Researcher: The target is a D-alanyl-D-alanine carboxypeptidase from Pseudonocardiaceae, possibly just one domain: MTPIRTVTTVCVALTLLATSTGIAAANPDPHREAVQRQVSAAVASGAAGMQVRVTRDGREFTARAGVAQLGTQRPVPLDGRFRVGSITKTFVTVVTLQLTAEGKLGLDEPVSRYLPGLLPDGERITVRNLLQHTSGLHNYTDDLPQDPKEFMARRFEHRSALELVRAAAAKPLLFPVGTKHSYSNTNFLVAQLLIEKLTGRSWTAAVNQRILQPLRLRDTEAPGDNPFIHGPHARGYLMVEGKPADVSALNPSAAGAAGAMISTTADLDRFLRALLAGRLLAPAQQAELTKLTAVSPDYGLGIQPVPTSCGITVWGHGGGIPGYLSIMLGSADGSRRLEGSVTTGTALDPQLMRKTVDTAVCG

The starting design is an 83-residue minibinder: MLPLTREEIRAKIESMPGIDRYSDEEREILVEFVYSFLEHIYEEFGDSEAVVDLLRRYLDAIGDARDDDEAVRLLERLRAEAR

Structure prediction before any mutation:
């Protein structure tokens, strides 16, 4: 199994049936109840658990369903940590764009200027091509173990970003540089190597210094090789020979800057709010973040627009890594935001995920 | 084939000063993680006595690590040194 295809990365879990309780029933919130029904439906369809955080015009609520661990009655922790998968790319894009604002990196400069000899056609592949997924680089995750049993056996192995990039770059480009959009996790491992070359620090240290510390995201981390999710969290599962196997612990180095981060809905909300408000990027870089082009009309730089049924477009990214699906979306003015995590179990109904996004944003 | 056993690795992990904070399940995850990390280094950089001595030295250091974060940092340094 490959990581979730990202052209339509917006995945949102599903809900069913809010239960009213006691005094709270005297002042119902139909929006919260509708979101709770979608979250409950996701668990009914086979997710182990789900949590979401919804903000609308300054008001905020959470909803959850399911269990922290299959076979128990412990509820999903409301501020529990989860692996965010490809939401990591938005954090990495912010760091990369900050480096461009500092004059350390040129967005339209060839990658070979900074990493000579690494990529095929490196004189033509630009930093923009990486963040926009228009490089043509083969997606290295297609070459990782696809069989769940093999994945479980090898999940703790260290994977070098440089070695993964070299293996992918040894293959012919899928298309001429800049002529098509094709989501490739390899692009963000190259961005990792750029950040590390230009800062002299690991990409995880750069994210920590430039984003996590200034925003006080105390429940967010960019782990290198550490396999644990620290603190309260729901366990994620991978189906292995018809049985759910706990995959919560894995070496995130295989995902690296493409998907290794851990966070909470609260911390993702602080990050997204700051990003959409222009507090993390200089104005020129903020404009580049959401710039769409003819070859990439549905993906900016590490962030994508998602239309909704009420005509509001939200910006953000989804994520998938074994055991965890995640979402982070917000309207351009920041007034409507959704963050969530689904711990995978035995099955998921993807139609319920799409409904949850619409309900959260539009309802 | 890695010339370190899971039992040797477990013994060092059990000697970590903060090990009592980890459940039995978490301790076994740490054993498997360290084993897999060391095995990968051994397979990548060869089976010389120098590599084996390096692996043993870092495993000894892991036995004094305060927590899993420090143990992981030691493994990352080991990999850098083995290169």
């Amino acid at each position: 199994m490959t990581p979730i295809r990202t052209v339509t990365t917006v995945c949102v879990a599903l809900t069913l049936l809010a239960t009213s309780t006691g005094i709270a029933a005297a002042n119902p919130d139909p929006h919260r109840e509708a979101v709770q029904r979608q979250v409950s439906a996701a668990v009914a369809s086979g997710a182990a658990g789900m949590q979401v955080r919804v903000t609308r015009d300054g008001r905020e609520f959470t909803a959850r369903a399911g269990v922290a661990q299959l076979g128990t009655q412990r509820p999903v922790p409301l501020d529990g940590r989860f692996r965010v998968g490809s939401i990591t790319k938005t954090f990495v894009t912010v760091v990369t764009l900050q480096l461009t604002a500092e004059g350390k990196l040129g967005l339209d400069e060839p990658v070979s200027r900074y990493l000579p000899g690494l990529l095929p056609d490196g004189e033509r592949i630009t930093v923009r091509n990486l963040l926009q997924h228009t490089s043509g680089l083969h997606n290295y995750t297609d070459d990782l173990p696809q069989d769940p049993k093999e994945f479980m056996a090898r999940r703790f192995e260290h994977r070098s970003a440089l070695e993964l990039v070299r293996a992918a770059a040894a293959k012919p480009l899928l298309f001429p540089v800049g002529t098509k959009h094709s989501y490739s996790n390899t692009n963000f491992l190259v961005a990792q190597l750029l950040i590390e070359k230009l800062t002299g620090r690991s990409w995880t240290a750069a994210v920590n210094q430039r984003i996590l510390q200034p925003l006080r995201l105390r429940d967010t981390e960019a782990p290198g090789d550490n396999p644990f999710i620290h603190g309260p969290h729901a366990r994620g599962y991978l189906m292995v020979e018809g049985k759910p196997a706990d995959v919560s612990a894995l070496n995130p180095s295989a995902a690296g800057a493409a998907g290794a981060m851990i966070s909470t809905t609260a911390d993702l909300d602080r990050f997204l709010r700051a990003l959409l408000a222009g507090r993390l990027l200089a104005p020129a870089q903020q404009a580049e973040l959401t710039k769409l082009t003819a070859v990439s009309p549905d993906y900016g730089l590490g962030i994508q627009p998602v239309p909704t049924s009420c005509g509001i477009t939200v910006w953000g990214h989804g994520g998938g890594i074994p055991g965890y699906l995640s979402i982070m979306l917000g309207s351009a003015d920041g007034s409507r935001r959704l963050e969530g995590s689904v711990t995978t179990g035995t099955a998921l109904d993807p139609q319920l995920m799409r409904k949850t996004v619409d309900t959260a944003v539009c309802g | 084939m890695l010339p370190l056993t899971r039992e040797e690795i477990r013994a060092k992990i059990e000697s970590m000063p903060g090990i009592d904070r980890y459940s039995d399940e978490e301790r076994e995850i740490l054993v498997e993680f360290v084993y897999s990390f060391l095995e990968h280094i051994y397979e990548e950089f060869g089976d010389s006595e120098a590599v084996v001595d390096l692996l043993r030295r870092y495993l000894d250091a892991i036995g004094d690590a305060r927590d899993d974060d420090e143990a992981v940092r030691l493994l990352e340094r080991l990999r850098a040194e083995a290169r």

Where do they meet?

Modeller: Binder helices 2 and 4 lie against a site made mostly of loops. Helix 2 covers the target's F156 and F228 and reaches H158 and R235, while helix 4 runs past its D225, N226 and H230. All structures and outcomes here are computed, and none has been measured. Each variant is compared with the reference, the best design so far.

Researcher: The binder's E25 forms a salt bridge with target R235, close to the like-charged D246. Its E76 rests against target D225, also acidic, and hydrogen-bonds to that residue's backbone. Does E25Q/E76I make the binder less sticky?

Modeller: Yes, it is predicted to be less sticky. Q25 keeps only a hydrogen bond to R235, and I76 hardly reaches D225. Removing the nearby like charges apparently fails to make up for the lost interactions, though the two substitutions can't be judged separately here.

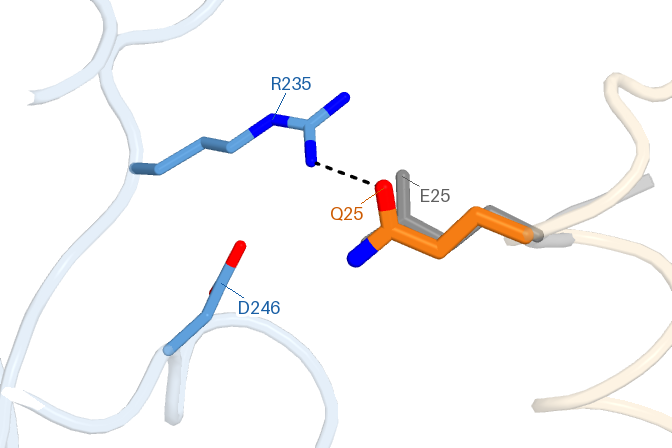
E25Q with target R235 and D246; in close-ups the old side chain is gray, the new one orange and the target's residues blue. Throughout, dashed lines are the polar contacts of just the one model drawn; the text counts only contacts that most of the models share.

Researcher: Binder E32, on helix 2, lies against target F156. Is E32D a stronger binder than the reference, or a weaker one?

Modeller: A weaker one, by prediction. D32 still touches F156. The shorter side chain may offer the ring less nonpolar surface, but the contacts don't settle it.

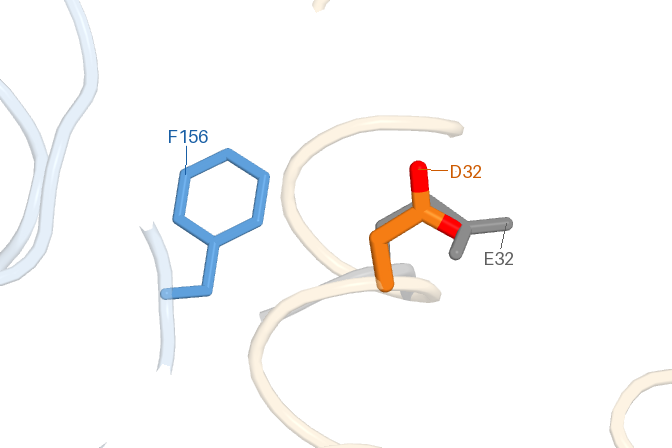
E32D with target F156.

Researcher: Binder I29 nestles among target F156, F228 and A249. Does I29T hold on more tightly?

Modeller: Seemingly not; its modelled grip loosens. T29 keeps both phenylalanines but loses A249, and elsewhere binder R79 loses its salt bridge to target E163. Threonine is probably too small and polar for this greasy patch.

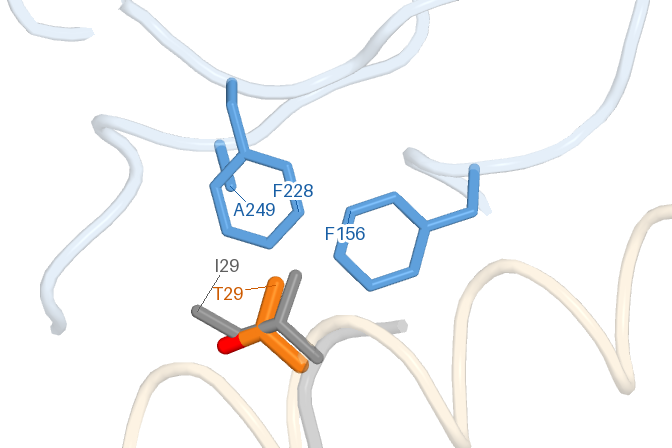
I29T with target F156, F228 and A249.

Researcher: Back to binder E32, beside target F156. Tell me if E32V compromises binding.

Modeller: Yes, predicted binding suffers. V32 also meets F156, so making the side chain nonpolar isn't enough. Valine and aspartate are both shorter than glutamate and less comfortable in a helix, which might matter.

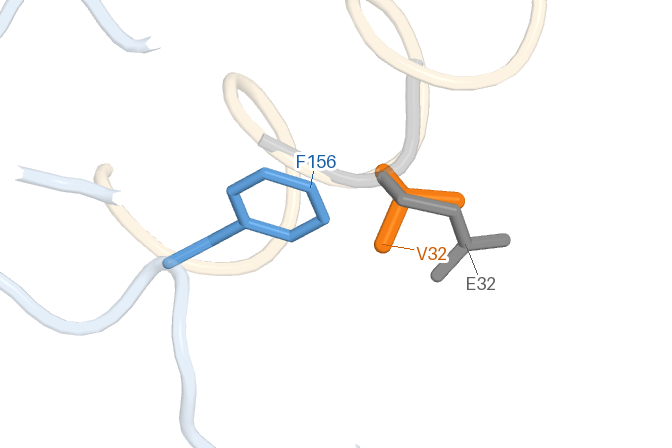
E32V with target F156.

Researcher: What is your verdict on E25V, replacing the binder glutamate that pairs with target R235: a help, a hindrance or neither?

Modeller: A hindrance, according to the prediction. V25 makes no lasting contact with the target. Since this substitution stands alone, it suggests that the salt bridge is worth more than relief from the charge of target D246.

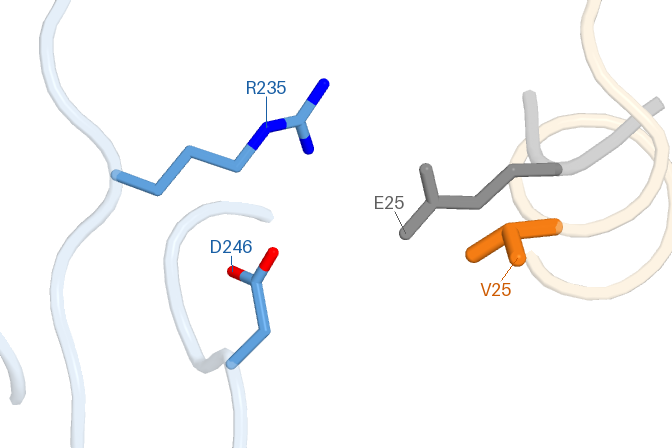
E25V with target R235 and D246.

Researcher: Binder D69, on helix 4, hydrogen-bonds to target N226. Is D69R less sticky?

Modeller: No, it is predicted to be stickier. R69 gives up N226, but forms a salt bridge with target E221 and both hydrogen-bonds to and lies against H230. Its length and positive charge probably let it use partners that aspartate cannot. D69R is carried forward in the new reference.

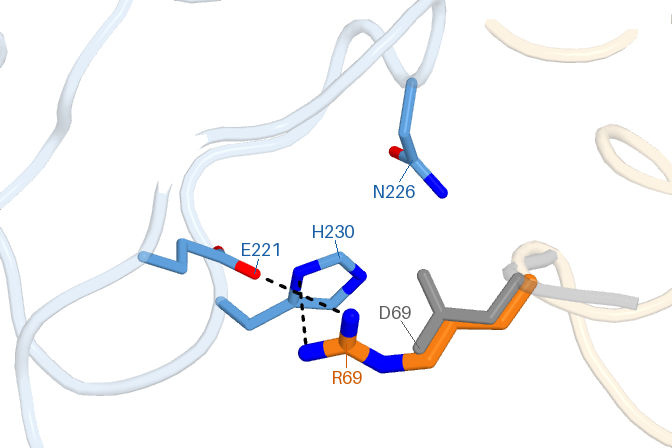
D69R with target E221, N226 and H230.

Researcher: Next is E25P/F33Y. Binder E25 has its bridge to R235, and F33 sits against target F156 and P227. Stronger or weaker?

Modeller: Much weaker in the prediction. P25 has no stable target contact. Y33 keeps its neighbours and adds target D225, with a hydrogen bond to its backbone. However, binder E76 loses its own bond to that backbone, and F37 loses touch with H158 and D225. Proline removes the salt bridge and may disturb helix 2, while the new hydroxyl may displace E76. Neither substitution can be blamed alone.

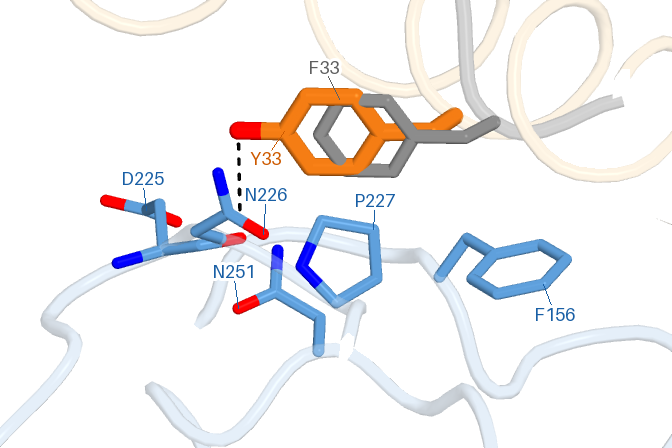
F33Y with target F156, D225, N226, P227 and N251.

Researcher: Binder F37 leans on target H158 and D225, and R69 engages E221 and H230. Does F37D/R69K grip more tightly?

Modeller: Seemingly not; the computed grip is looser. D37 only grazes H158, and K69 touches H230 without the salt bridge or hydrogen bond. Binder F33 gains contact with D225 and R79 forms a salt bridge to it, but E76 loses its hold there. Trading a ring for an acid near D225 could hurt, as could losing arginine's broad bonding group.

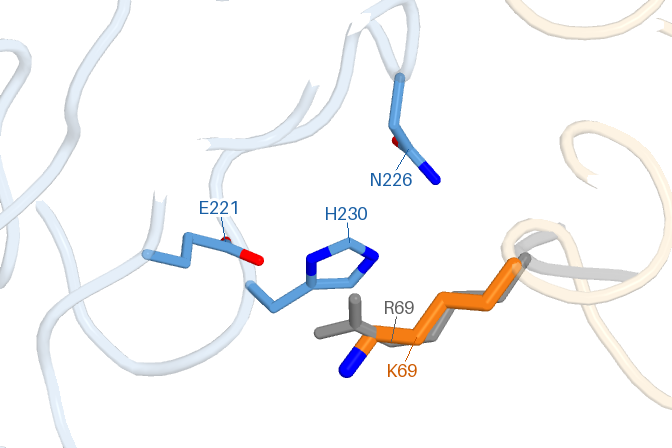
R69K with target E221, N226 and H230.

Researcher: Binder V72 is tucked against target D225 and N226. Tell me if V72P compromises binding.

Modeller: Yes, severely, by prediction. No reliable bound arrangement emerges, so there are no new contacts to describe. Proline lacks the backbone NH that a helix needs, and it probably distorts helix 4 where it meets the target loop.

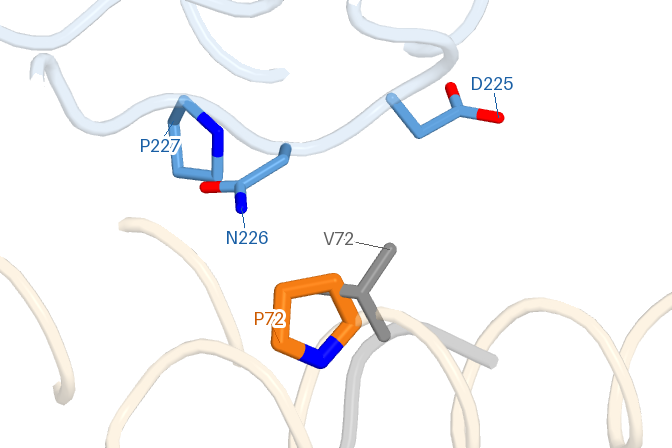
V72P with target D225, N226 and P227.

Researcher: In the reference, binder F37 touches target H158 and D225, and R79 also rests on H158. Is F37Y/R79A a help, a hindrance or neither?

Modeller: Neither, really; predicted binding is about the same. Y37 keeps both contacts, while A79 has no consistent partner. Binder F33 picks up D225 and H40 picks up H158, but E76 lets go of D225. These gains and losses may cancel, and the reference stays.

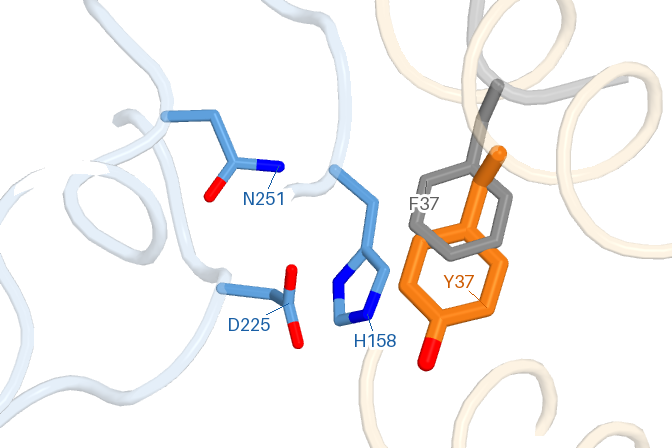
F37Y with target H158, D225 and N251.

Researcher: What about R79Y alone, replacing that arginine against target H158? Is it less sticky?

Modeller: No, it is expected to be about equally sticky, and isn't adopted. Y79 also lies against H158, and again binder F33 gains D225 and H40 gains H158. The positive charge at binder position 79 seems dispensable.

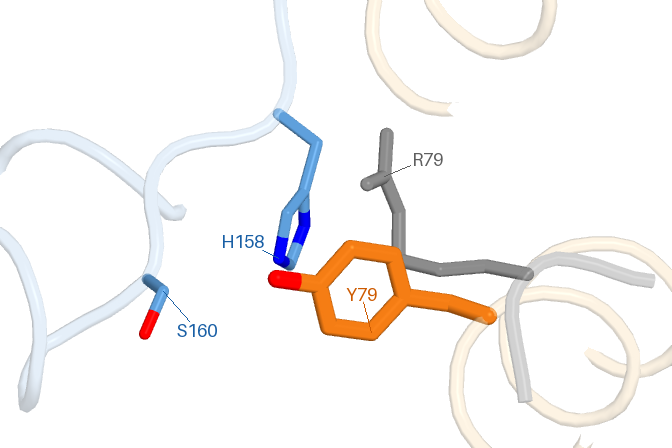
R79Y with target H158 and S160.

Researcher: Now F37Y/H40T. Binder F37 contacts target H158 and D225, and H40, a helical turn along, contacts E157 in the reference. Stronger or weaker?

Modeller: Stronger, as modelled. Y37 keeps the ring contacts and adds a hydrogen bond to D225, while T40 stays against E157. Binder F33 gains D225, and S36 gains E157. The smaller threonine may let the helix settle so that tyrosine can make its bond, which is absent in F37Y/R79A. Neither substitution is tested alone, so the credit goes to the pair, and both join the reference.

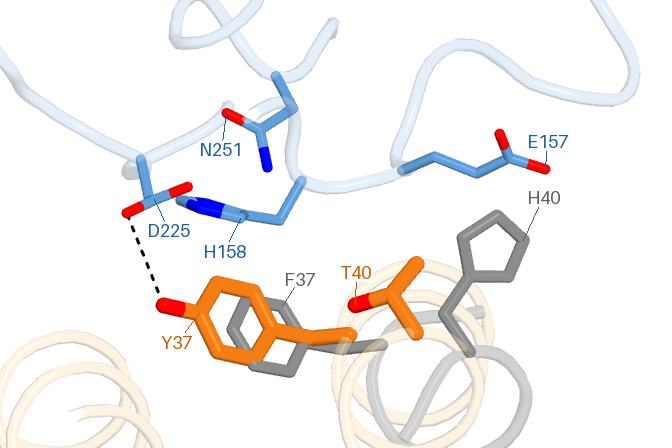
F37Y/H40T with target E157, H158, D225 and N251.

Researcher: Binder E32 still rests on target F156. Does E32F hold on more tightly?

Modeller: Seemingly not; the predicted hold weakens. F32 touches F156 and also target A153, so the contacts don't explain the loss. Aspartate, valine and phenylalanine all fall short of glutamate here, which means side-chain shortness can't be the whole explanation.

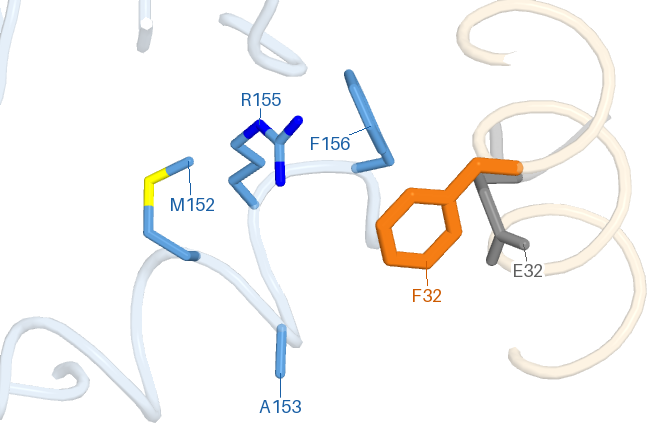
E32F with target M152, A153, R155 and F156.

Researcher: Which design is best overall?

Modeller: The one carrying F37Y/H40T/D69R. It is predicted to bind far better than the starting design, with a confidently modelled interface: MLPLTREEIRAKIESMPGIDRYSDEEREILVEFVYSYLETIYEEFGDSEAVVDLLRRYLDAIGDARDDREAVRLLERLRAEAR

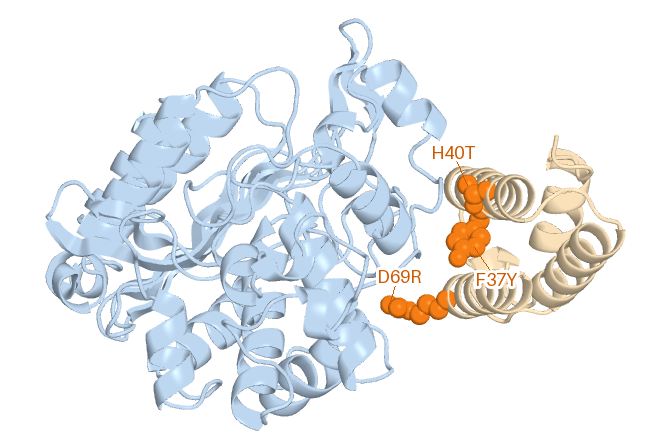
The final complex, with the target pale blue, the binder pale orange and the side chains that differ from the start as orange spheres.

Researcher: So what does this target want from a binder?

Modeller: The predictions favor nonpolar cover for target F156, F228 and A249, especially a full-sized hydrophobic side chain at binder I29. Binder L30 and F33 add to that cover, though neither is varied alone. Around it, they favor glutamate at binder position 25 for target R235, glutamate at 32 beside F156, and arginine at 69 for E221 and H230. Near the target's E157, H158 and D225, they favor binder Y37 together with T40. Binder D68, V72 and E76 sit along the loop from target D225 to H230, while position 79 appears tolerant.

They argue against giving up the R235 salt bridge, putting a small polar residue at binder position 29, combining aspartate at 37 with lysine at 69, or placing proline in the contacting helices. An added contact is not by itself a sign of better predicted binding.